# Designing a minibinder against ribosomal protein eL31

A tryptophan on a β-strand, flanked by isoleucines and surrounded by charged side chains, marks the site considered here. The target is large ribosomal subunit protein eL31 from Thermoplasma, and the binder is a helical protein of 93 residues.

Target sequence: MADETVAQEVIINVPLRDAKASSRKRRADTAVSILRNFVSKKMKIDKGKIWIDPKVSEKIWERGREHIPSKMSVKVIKLEEGTTEIIMP

Starting binder: HEHSSEESREVIAIVRERLRRAQEAAENGDISPEAVERAIEEAIRELESSGSEEVQEDARFLKRFLRAFRRQMREGYPIPVSFILRRLLRALQ

Computed backbone of the complex, before any changes:
Amino acid sequence: MADETVAQEVIINVPLRDAKASSRKRRADTAVSILRNFVSKKMKIDKGKIWIDPKVSEKIWERGREHIPSKMSVKVIKLEEGTTEIIMP
Amino acid sequence: HEHSSEESREVIAIVRERLRRAQEAAENGDISPEAVERAIEEAIRELESSGSEEVQEDARFLKRFLRAFRRQMREGYPIPVSFILRRLLRALQ
């Protein structure tokens, strides 16, 4: 029941450049959405089962909501039960 | 003298135990996301009221965690609150 058996664990590089097409006020939120979508598509993970750790979100907006990184490396941990966590490497 | 550090550890231990009980309730389906939110808010208040700078970093972390929790729950992602609490407890070690 509280089984946290890991099915897959990888480090990936996620491009976030497309978030700059959003308004400056929304770039950080768009970057978080791009991150979730990229991981979901690349690793065939249900977007609804992805938890993004606060440290990842904070890294995206650490220089303000309009100065996001053009890419970032994250660690993705998918449990056998399907719940997936995105953390810093 | 180490007395304030020991008091800080005691406050953290109390907060961790309270959150651990919430995590156990979540595994049994006995707690709502709103109740989890309230438990985190209470933990923050207890850490802030301690007056110890040592635990204020933990209080700030819980505030950031609560913000992430609210944002991801508002978007309707059906992530089990038991999983979220396990990650919170791991981070408070």
């Amino acid at each position: 029941m509280a089984d946290e058996t890991v099915a897959q664990e990888v480090i990936i590089n996620v491009p976030l450049r497309d978030a700059k097409a959003s308004s400056r006020k929304r770039r950080a939120d768009t970057a978080v959405s791009i991150l979730r979508n990229f991981v979901s598509k690349k690793m065939k993970i249900d977007k609804g089962k992805i938890w993004i750790d606060p440290k990842v979100s904070e890294k995206i907006w650490e220089r303000g909501r309009e100065h996001i990184p053009s890419k970032m490396s994250v660690k993705v941990i998918k449990l056998e039960e399907g719940t997936t966590e995105i953390i810093m490497p | 003298h180490e007395h304030s550090s020991e008091e800080s550890r005691e406050v953290i231990a109390i907060v961790r135990e309270r959150l651990r009980r919430a995590q156990e309730a979540a595994e049994n389906g006995d707690i709502s996301p709103e109740a989890v939110e309230r438990a985190i808010e209470e933990a923050i208040r207890e850490l802030e009221s301690s007056g110890s700078e040592e635990v204020q970093e933990d209080a700030r972390f819980l505030k950031r965690f609560l913000r992430a929790f609210r944002r991801q729950m508002r978007e309707g992602y059906p992530i089990p609150v038991s999983f979220i609490l396990r990650r919170l407890l791991r981070a408070l070690q």

The binder's third and fourth helices and their connecting loop face the target's Trp51. Each candidate changes the best design so far, initially this starting binder. All structures and effects on binding are computed estimates, and none has been measured.

## F65H, F83W and R86Q

Binder Phe65 and Phe83 both lie against target Trp51, while Arg86 forms a salt bridge with target Glu4. Predicted engagement of the target wanes. The candidate has no reliable placement, so its contacts are unknown, but a more polar ring at 65 or a larger one at 83 may fit poorly.

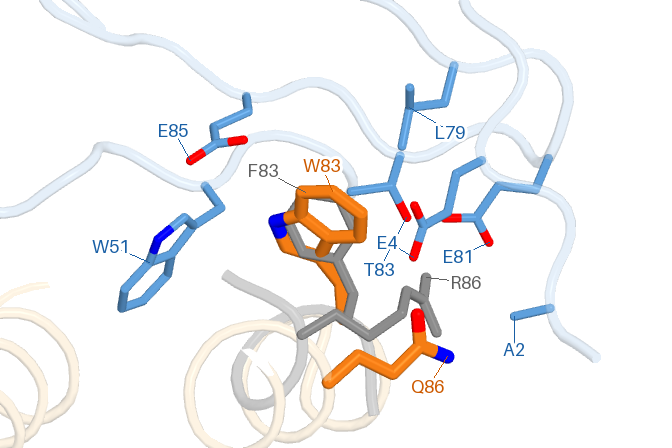
F83W and R86Q near target Glu4, Trp51 and Glu85, with old side chains gray, new ones orange and target residues blue. Each close-up shows one of several predicted models, with close polar atoms joined by dashes; the text goes by what most predictions agree on, which may be fewer bonds.

## F83P and R86N

Besides Trp51, binder Phe83 touches target Leu79, Thr83 and Glu85; Arg86 pairs with target Glu4. This candidate is predicted to bind far more loosely, and its position is uncertain. Proline removes the aromatic surface and may distort the fourth helix, while asparagine gives up the charge.

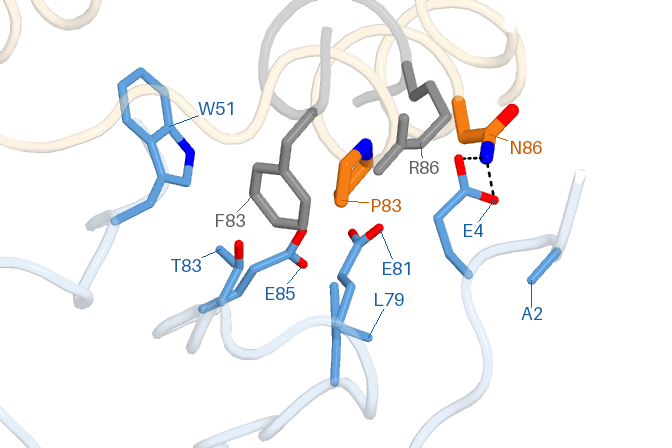
F83P and R86N with target Glu4, Trp51, Leu79 and Glu85.

## R67D, I84Y and L92F

Of these binder residues, only Ile84 touches the target steadily, at Trp51. When the changes are introduced, predicted binding is greatly weakened. No dependable complex emerges, and crowding by tyrosine is only one possible cause.

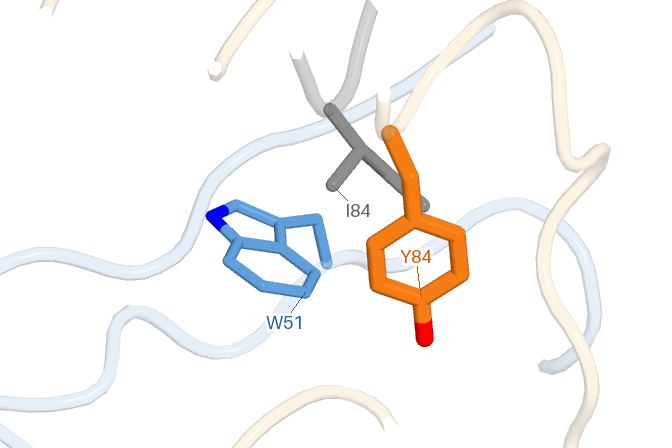
I84Y beside target Trp51.

## Q72R and F83L

Binder Gln72 hydrogen-bonds to target Arg36 and the backbone of Ile52, and, like Phe83, rests on Trp51. Predicted affinity stands far below that of the best design so far. Although the arrangement is unresolved, arginine could repel Arg36, and leucine offers less surface than phenylalanine.

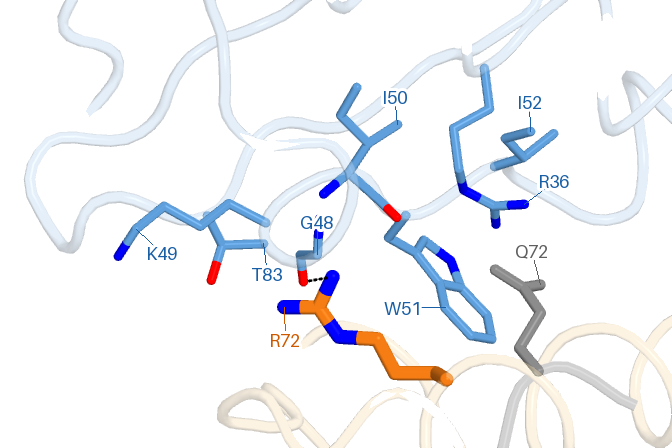
Q72R with target Arg36, Trp51 and Ile52.

## R71K, Q72M and R90Y

Binder Arg71 leans on target Trp61, Gln72 bonds to target Arg36 and Ile52, and Arg90 pairs with target Glu85. Modelled engagement drops sharply, leaving no trustworthy structure. Losing both the amide and the salt bridge plausibly contributes.

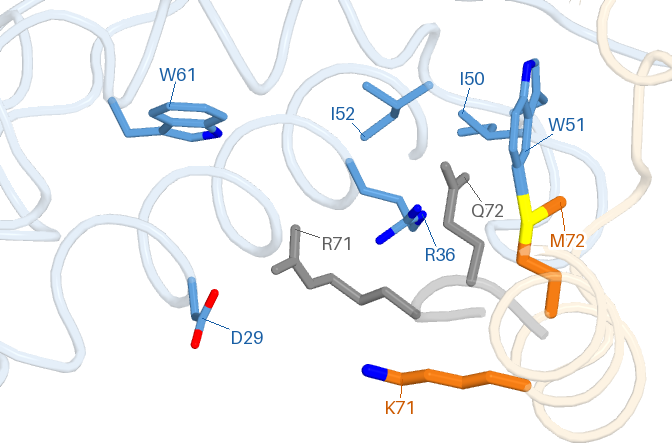
Q72M and R71K with target Arg36, Ile52 and Trp61.

## E2P, I14R and Q72N

Binder Glu2 and Ile14 make no steady target contact, whereas Gln72 supplies hydrogen bonds beside target Trp51. The candidate is expected to bind more loosely and cannot be placed with confidence. Asparagine keeps the amide; a charge replacing hydrophobic Ile14 might disturb the binder's own fold.

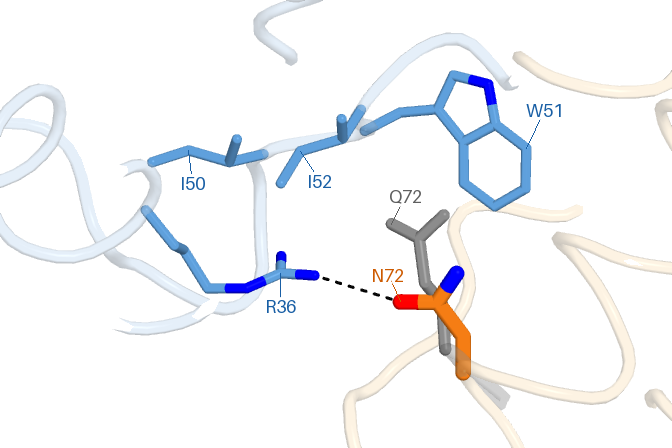
Q72N with target Arg36, Trp51 and Ile52.

## Q72S, Y77L and F83N

Binder Gln72 and Phe83 contact target Trp51, and Tyr77 in the loop lies against target Arg36 and Gly48. With these changes, computed binding is much weakened and the docking is unclear. All three side chains shrink, probably leaving too little surface to hold the site.

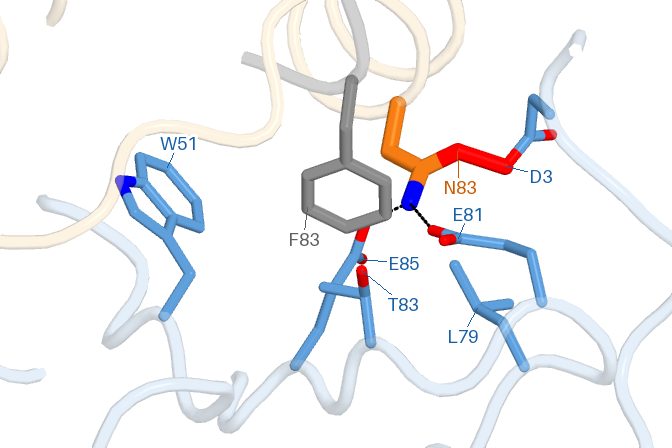
F83N with target Trp51, Leu79, Thr83 and Glu85.

## R64Q, Q72N and I84F

Binder Arg64 forms a salt bridge with target Glu58, while Gln72 and Ile84 touch target Trp51. Predicted affinity falls far below that of the best design so far. Without a credible complex, the lost charge cannot be separated from the altered packing.

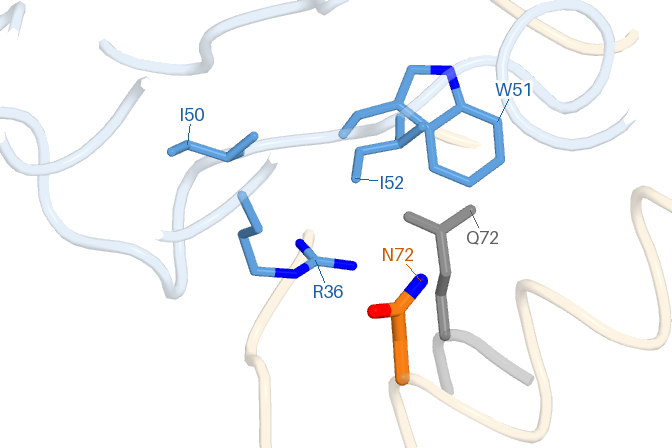
Q72N beside target Arg36, Ile50, Trp51 and Ile52.

## Q72N and I84P

These changes again replace the binder's hydrogen-bonding Gln72 and its Ile84, both on target Trp51. Predicted engagement persists essentially unchanged, and the starting binder is retained. Asn72 keeps the bonds to target Arg36 and Ile52, and Pro84 still touches Trp51. The shorter amide can therefore serve, suggesting that its companion changes contributed to the earlier losses.

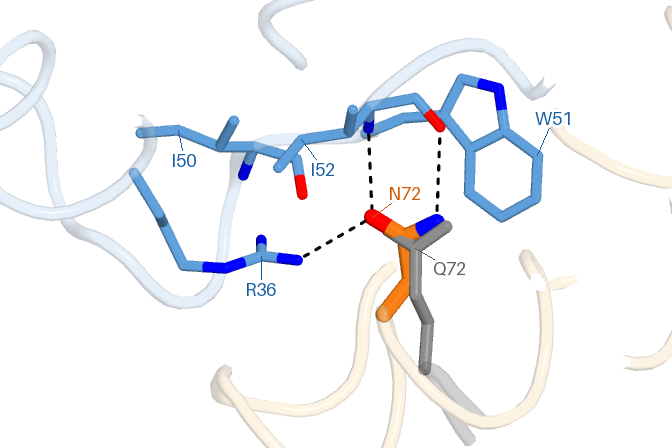
Q72N with target Arg36 and the strand from Ile50 to Ile52.

## E75L and P78G

Binder Glu75 only grazes target Arg36, and Pro78 sits against target Gly48. The candidate is predicted to bind more tightly and becomes the best design so far. Gly78 forms a backbone-to-backbone hydrogen bond with Gly48, and binder Ile79 gains contact with target Lys49; Leu75 has no steady partner. Glycine offers flexibility and the backbone NH that proline lacks, which may help the loops meet, though neither change is tested alone.

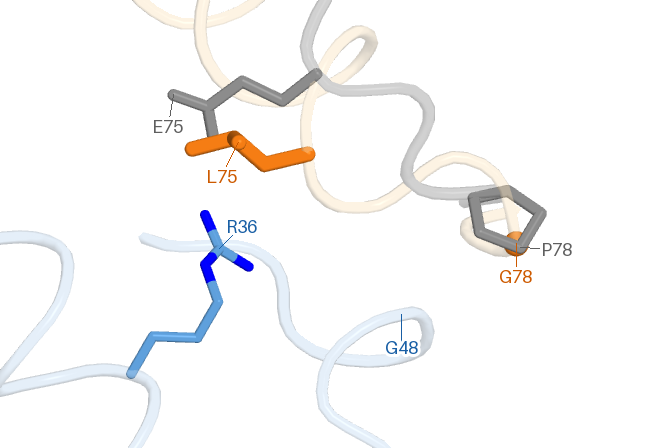
P78G and E75L with target Arg36 and Gly48.

## R64N, Q72I and R87I

Binder Arg64 pairs with target Glu58, Arg87 with target Glu4 and Glu85, and Gln72 bonds to target Arg36 and Ile52. When all three are replaced, predicted binding is greatly weakened. No placement is convincing, perhaps because so many polar links disappear together.

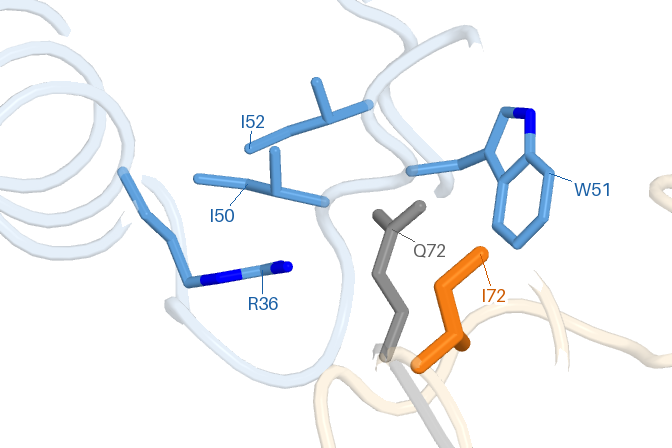
Q72I, overlaid on the earlier design's pose, with target Arg36, Trp51 and Ile52.

## F65V, G76W and G78N

Binder Phe65 covers target Trp51 and Pro54, Gly76 has no steady partner, and Gly78 bonds to target Gly48. Expected affinity stands far below that of the best design so far. Asn78 preserves the backbone bond and Trp76 reaches target Arg36, Lys47 and Gly48, but Val65 scarcely meets its partners. The added loop contacts apparently cannot replace the lost aromatic packing.

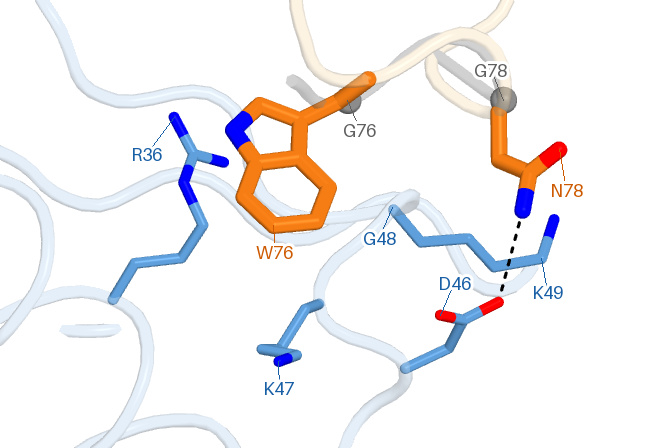
G78N and G76W with target Arg36, Lys47 and Gly48.

## P80T, I84M and R86Y

Binder Pro80 brushes target Thr83, Ile84 touches Trp51, and Arg86 contacts Ala2 and pairs with Glu4. Computed engagement wanes greatly, and the binder's position is undetermined. Losing the salt bridge or loosening the loop could be responsible.

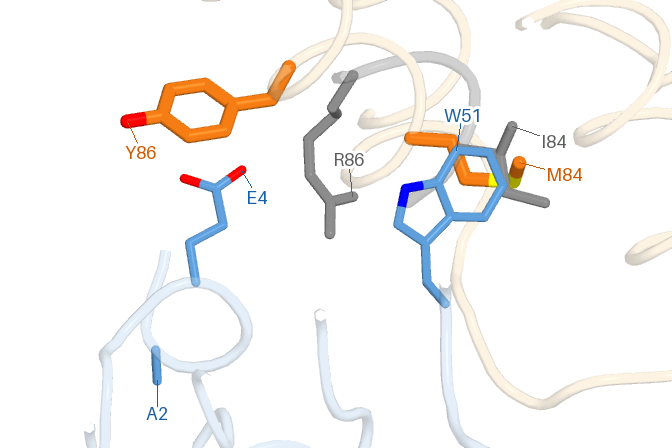
R86Y and I84M with target Ala2, Glu4 and Trp51.

## V15I, E46M and A68Q

Binder Val15 and Glu46 lack steady target contacts, while Ala68 touches target Pro54. This candidate is modelled to bind more tightly, and all three changes are carried forward. Gln68 lies against target Trp51 and Ile52 and bonds to the Ile52 backbone, as binder Gln72 relinquishes its bonds to Ile52 and Arg36.

Binder Phe61 now reaches target Pro54, Arg64 stops packing on target Glu58, and Arg71 approaches target Arg36. The longer side chain at 68 plausibly reseats the helix, although the other changes may contribute.

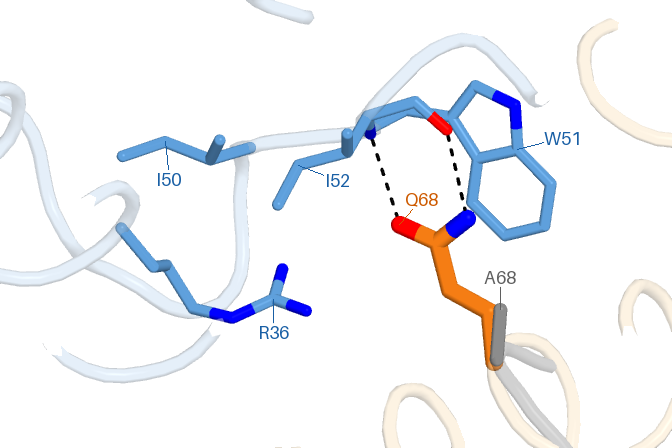
A68Q, with the old binder overlaid on the new pose, beside target Arg36, Trp51 and Ile52.

## N28R, R71E and S82A

Binder Arg71 sits near the likewise positive target Arg36; Asn28 and Ser82 have no steady target partners. When these changes are introduced, predicted binding is improved, and all are kept. None of the new residues makes a steady target contact. Relief of repulsion is a likely explanation, but it is not isolated.

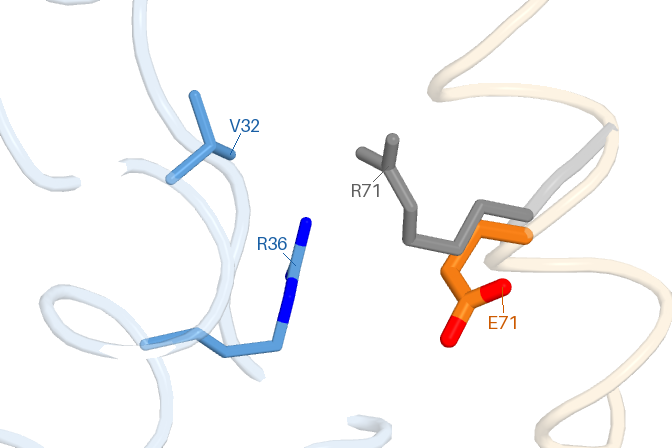
R71E with target Val32 and Arg36.

## A43V, F61Y and I84F

Binder Ala43 makes no steady target contact, Phe61 touches target Pro54, and Ile84 touches Trp51. Predicted affinity stands about level with that of the best design so far, which is retained. Phe84 maintains the Trp51 contact, and Tyr61 adds a hydrogen bond to target Asp53 and packing on Lys55. Binder Gln68, however, trades a bond to target Arg36 for one to Ser57, so gains and losses may cancel.

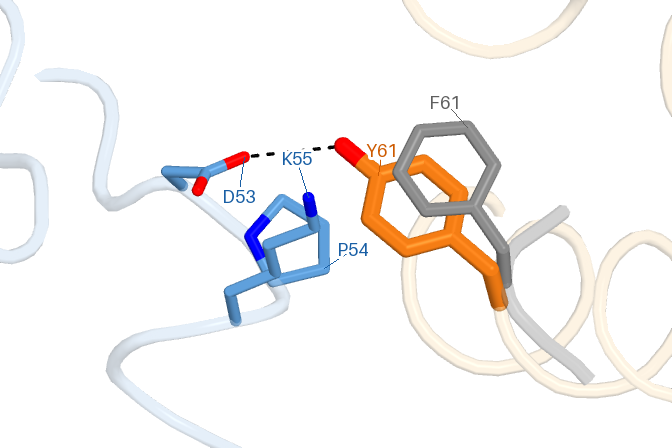
F61Y, with the old binder overlaid on the new pose, beside target Asp53, Pro54 and Lys55.

## E41Q and I84F

Binder Glu41 has no steady target partner, and Ile84 rests on target Trp51. Predicted engagement wanes greatly. Phe84 hardly reaches Trp51, binder Gln72 loses that contact, and Gln68 loses its bond to target Arg36, despite new salt bridges elsewhere. Since Phe84 was tolerated in the preceding candidate, its effect seems to depend on context; the contacts do not explain the role of Gln41.

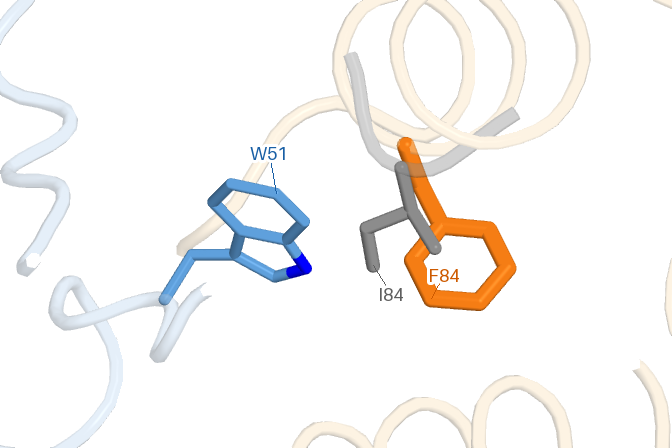
I84F next to target Trp51.

## The resulting design

The best design overall carries V15I, N28R, E46M, A68Q, R71E, E75L, P78G and S82A. It is predicted to bind far better than the starting binder, with a confidently modelled interface.

Final binder: HEHSSEESREVIAIIRERLRRAQEAAERGDISPEAVERAIEEAIRMLESSGSEEVQEDARFLKRFLRQFREQMRLGYGIPVAFILRRLLRALQ

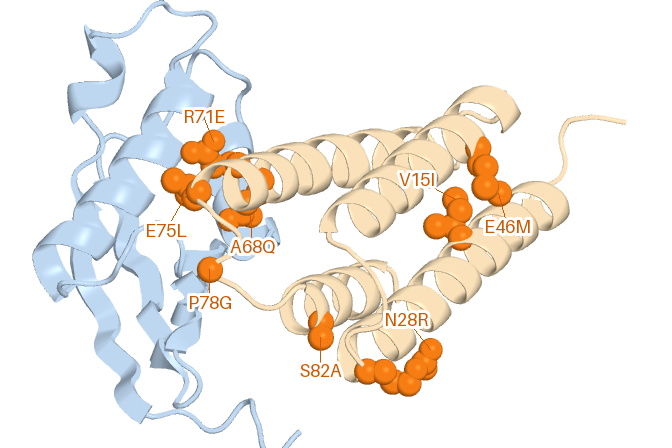
The final complex, with the target pale blue, the binder pale orange and side chains that differ from the start as orange spheres.

## What the target asks of a binder

The predictions favor enclosing target Trp51 with hydrophobic side chains: binder Phe65, Ile79, Phe83 and Ile84. Every candidate replacing either phenylalanine fares worse, although always with other changes present. Position 84 is more permissive, but added bulk brings no predicted gain. Binder Phe61 and Phe65 cover target Pro54, while Arg64 and Arg67 lie against target Trp61.

Along the target's strand, the predictions favor neutral amides. Binder Gln68 bonds to target Arg36 and the Ile52 backbone, and Gln72 to the Ile50 backbone. Glycine suits binder position 78, whose backbone bonds to target Lys49 in the final model.

The acidic rim appears to favor binder Arg86, Arg87 and Arg90, which between them pair with target Glu4, Asp53 and Glu85. The computed results argue against removing these charges, placing positive charge near target Arg36, or sacrificing packing on Trp51 for peripheral contacts.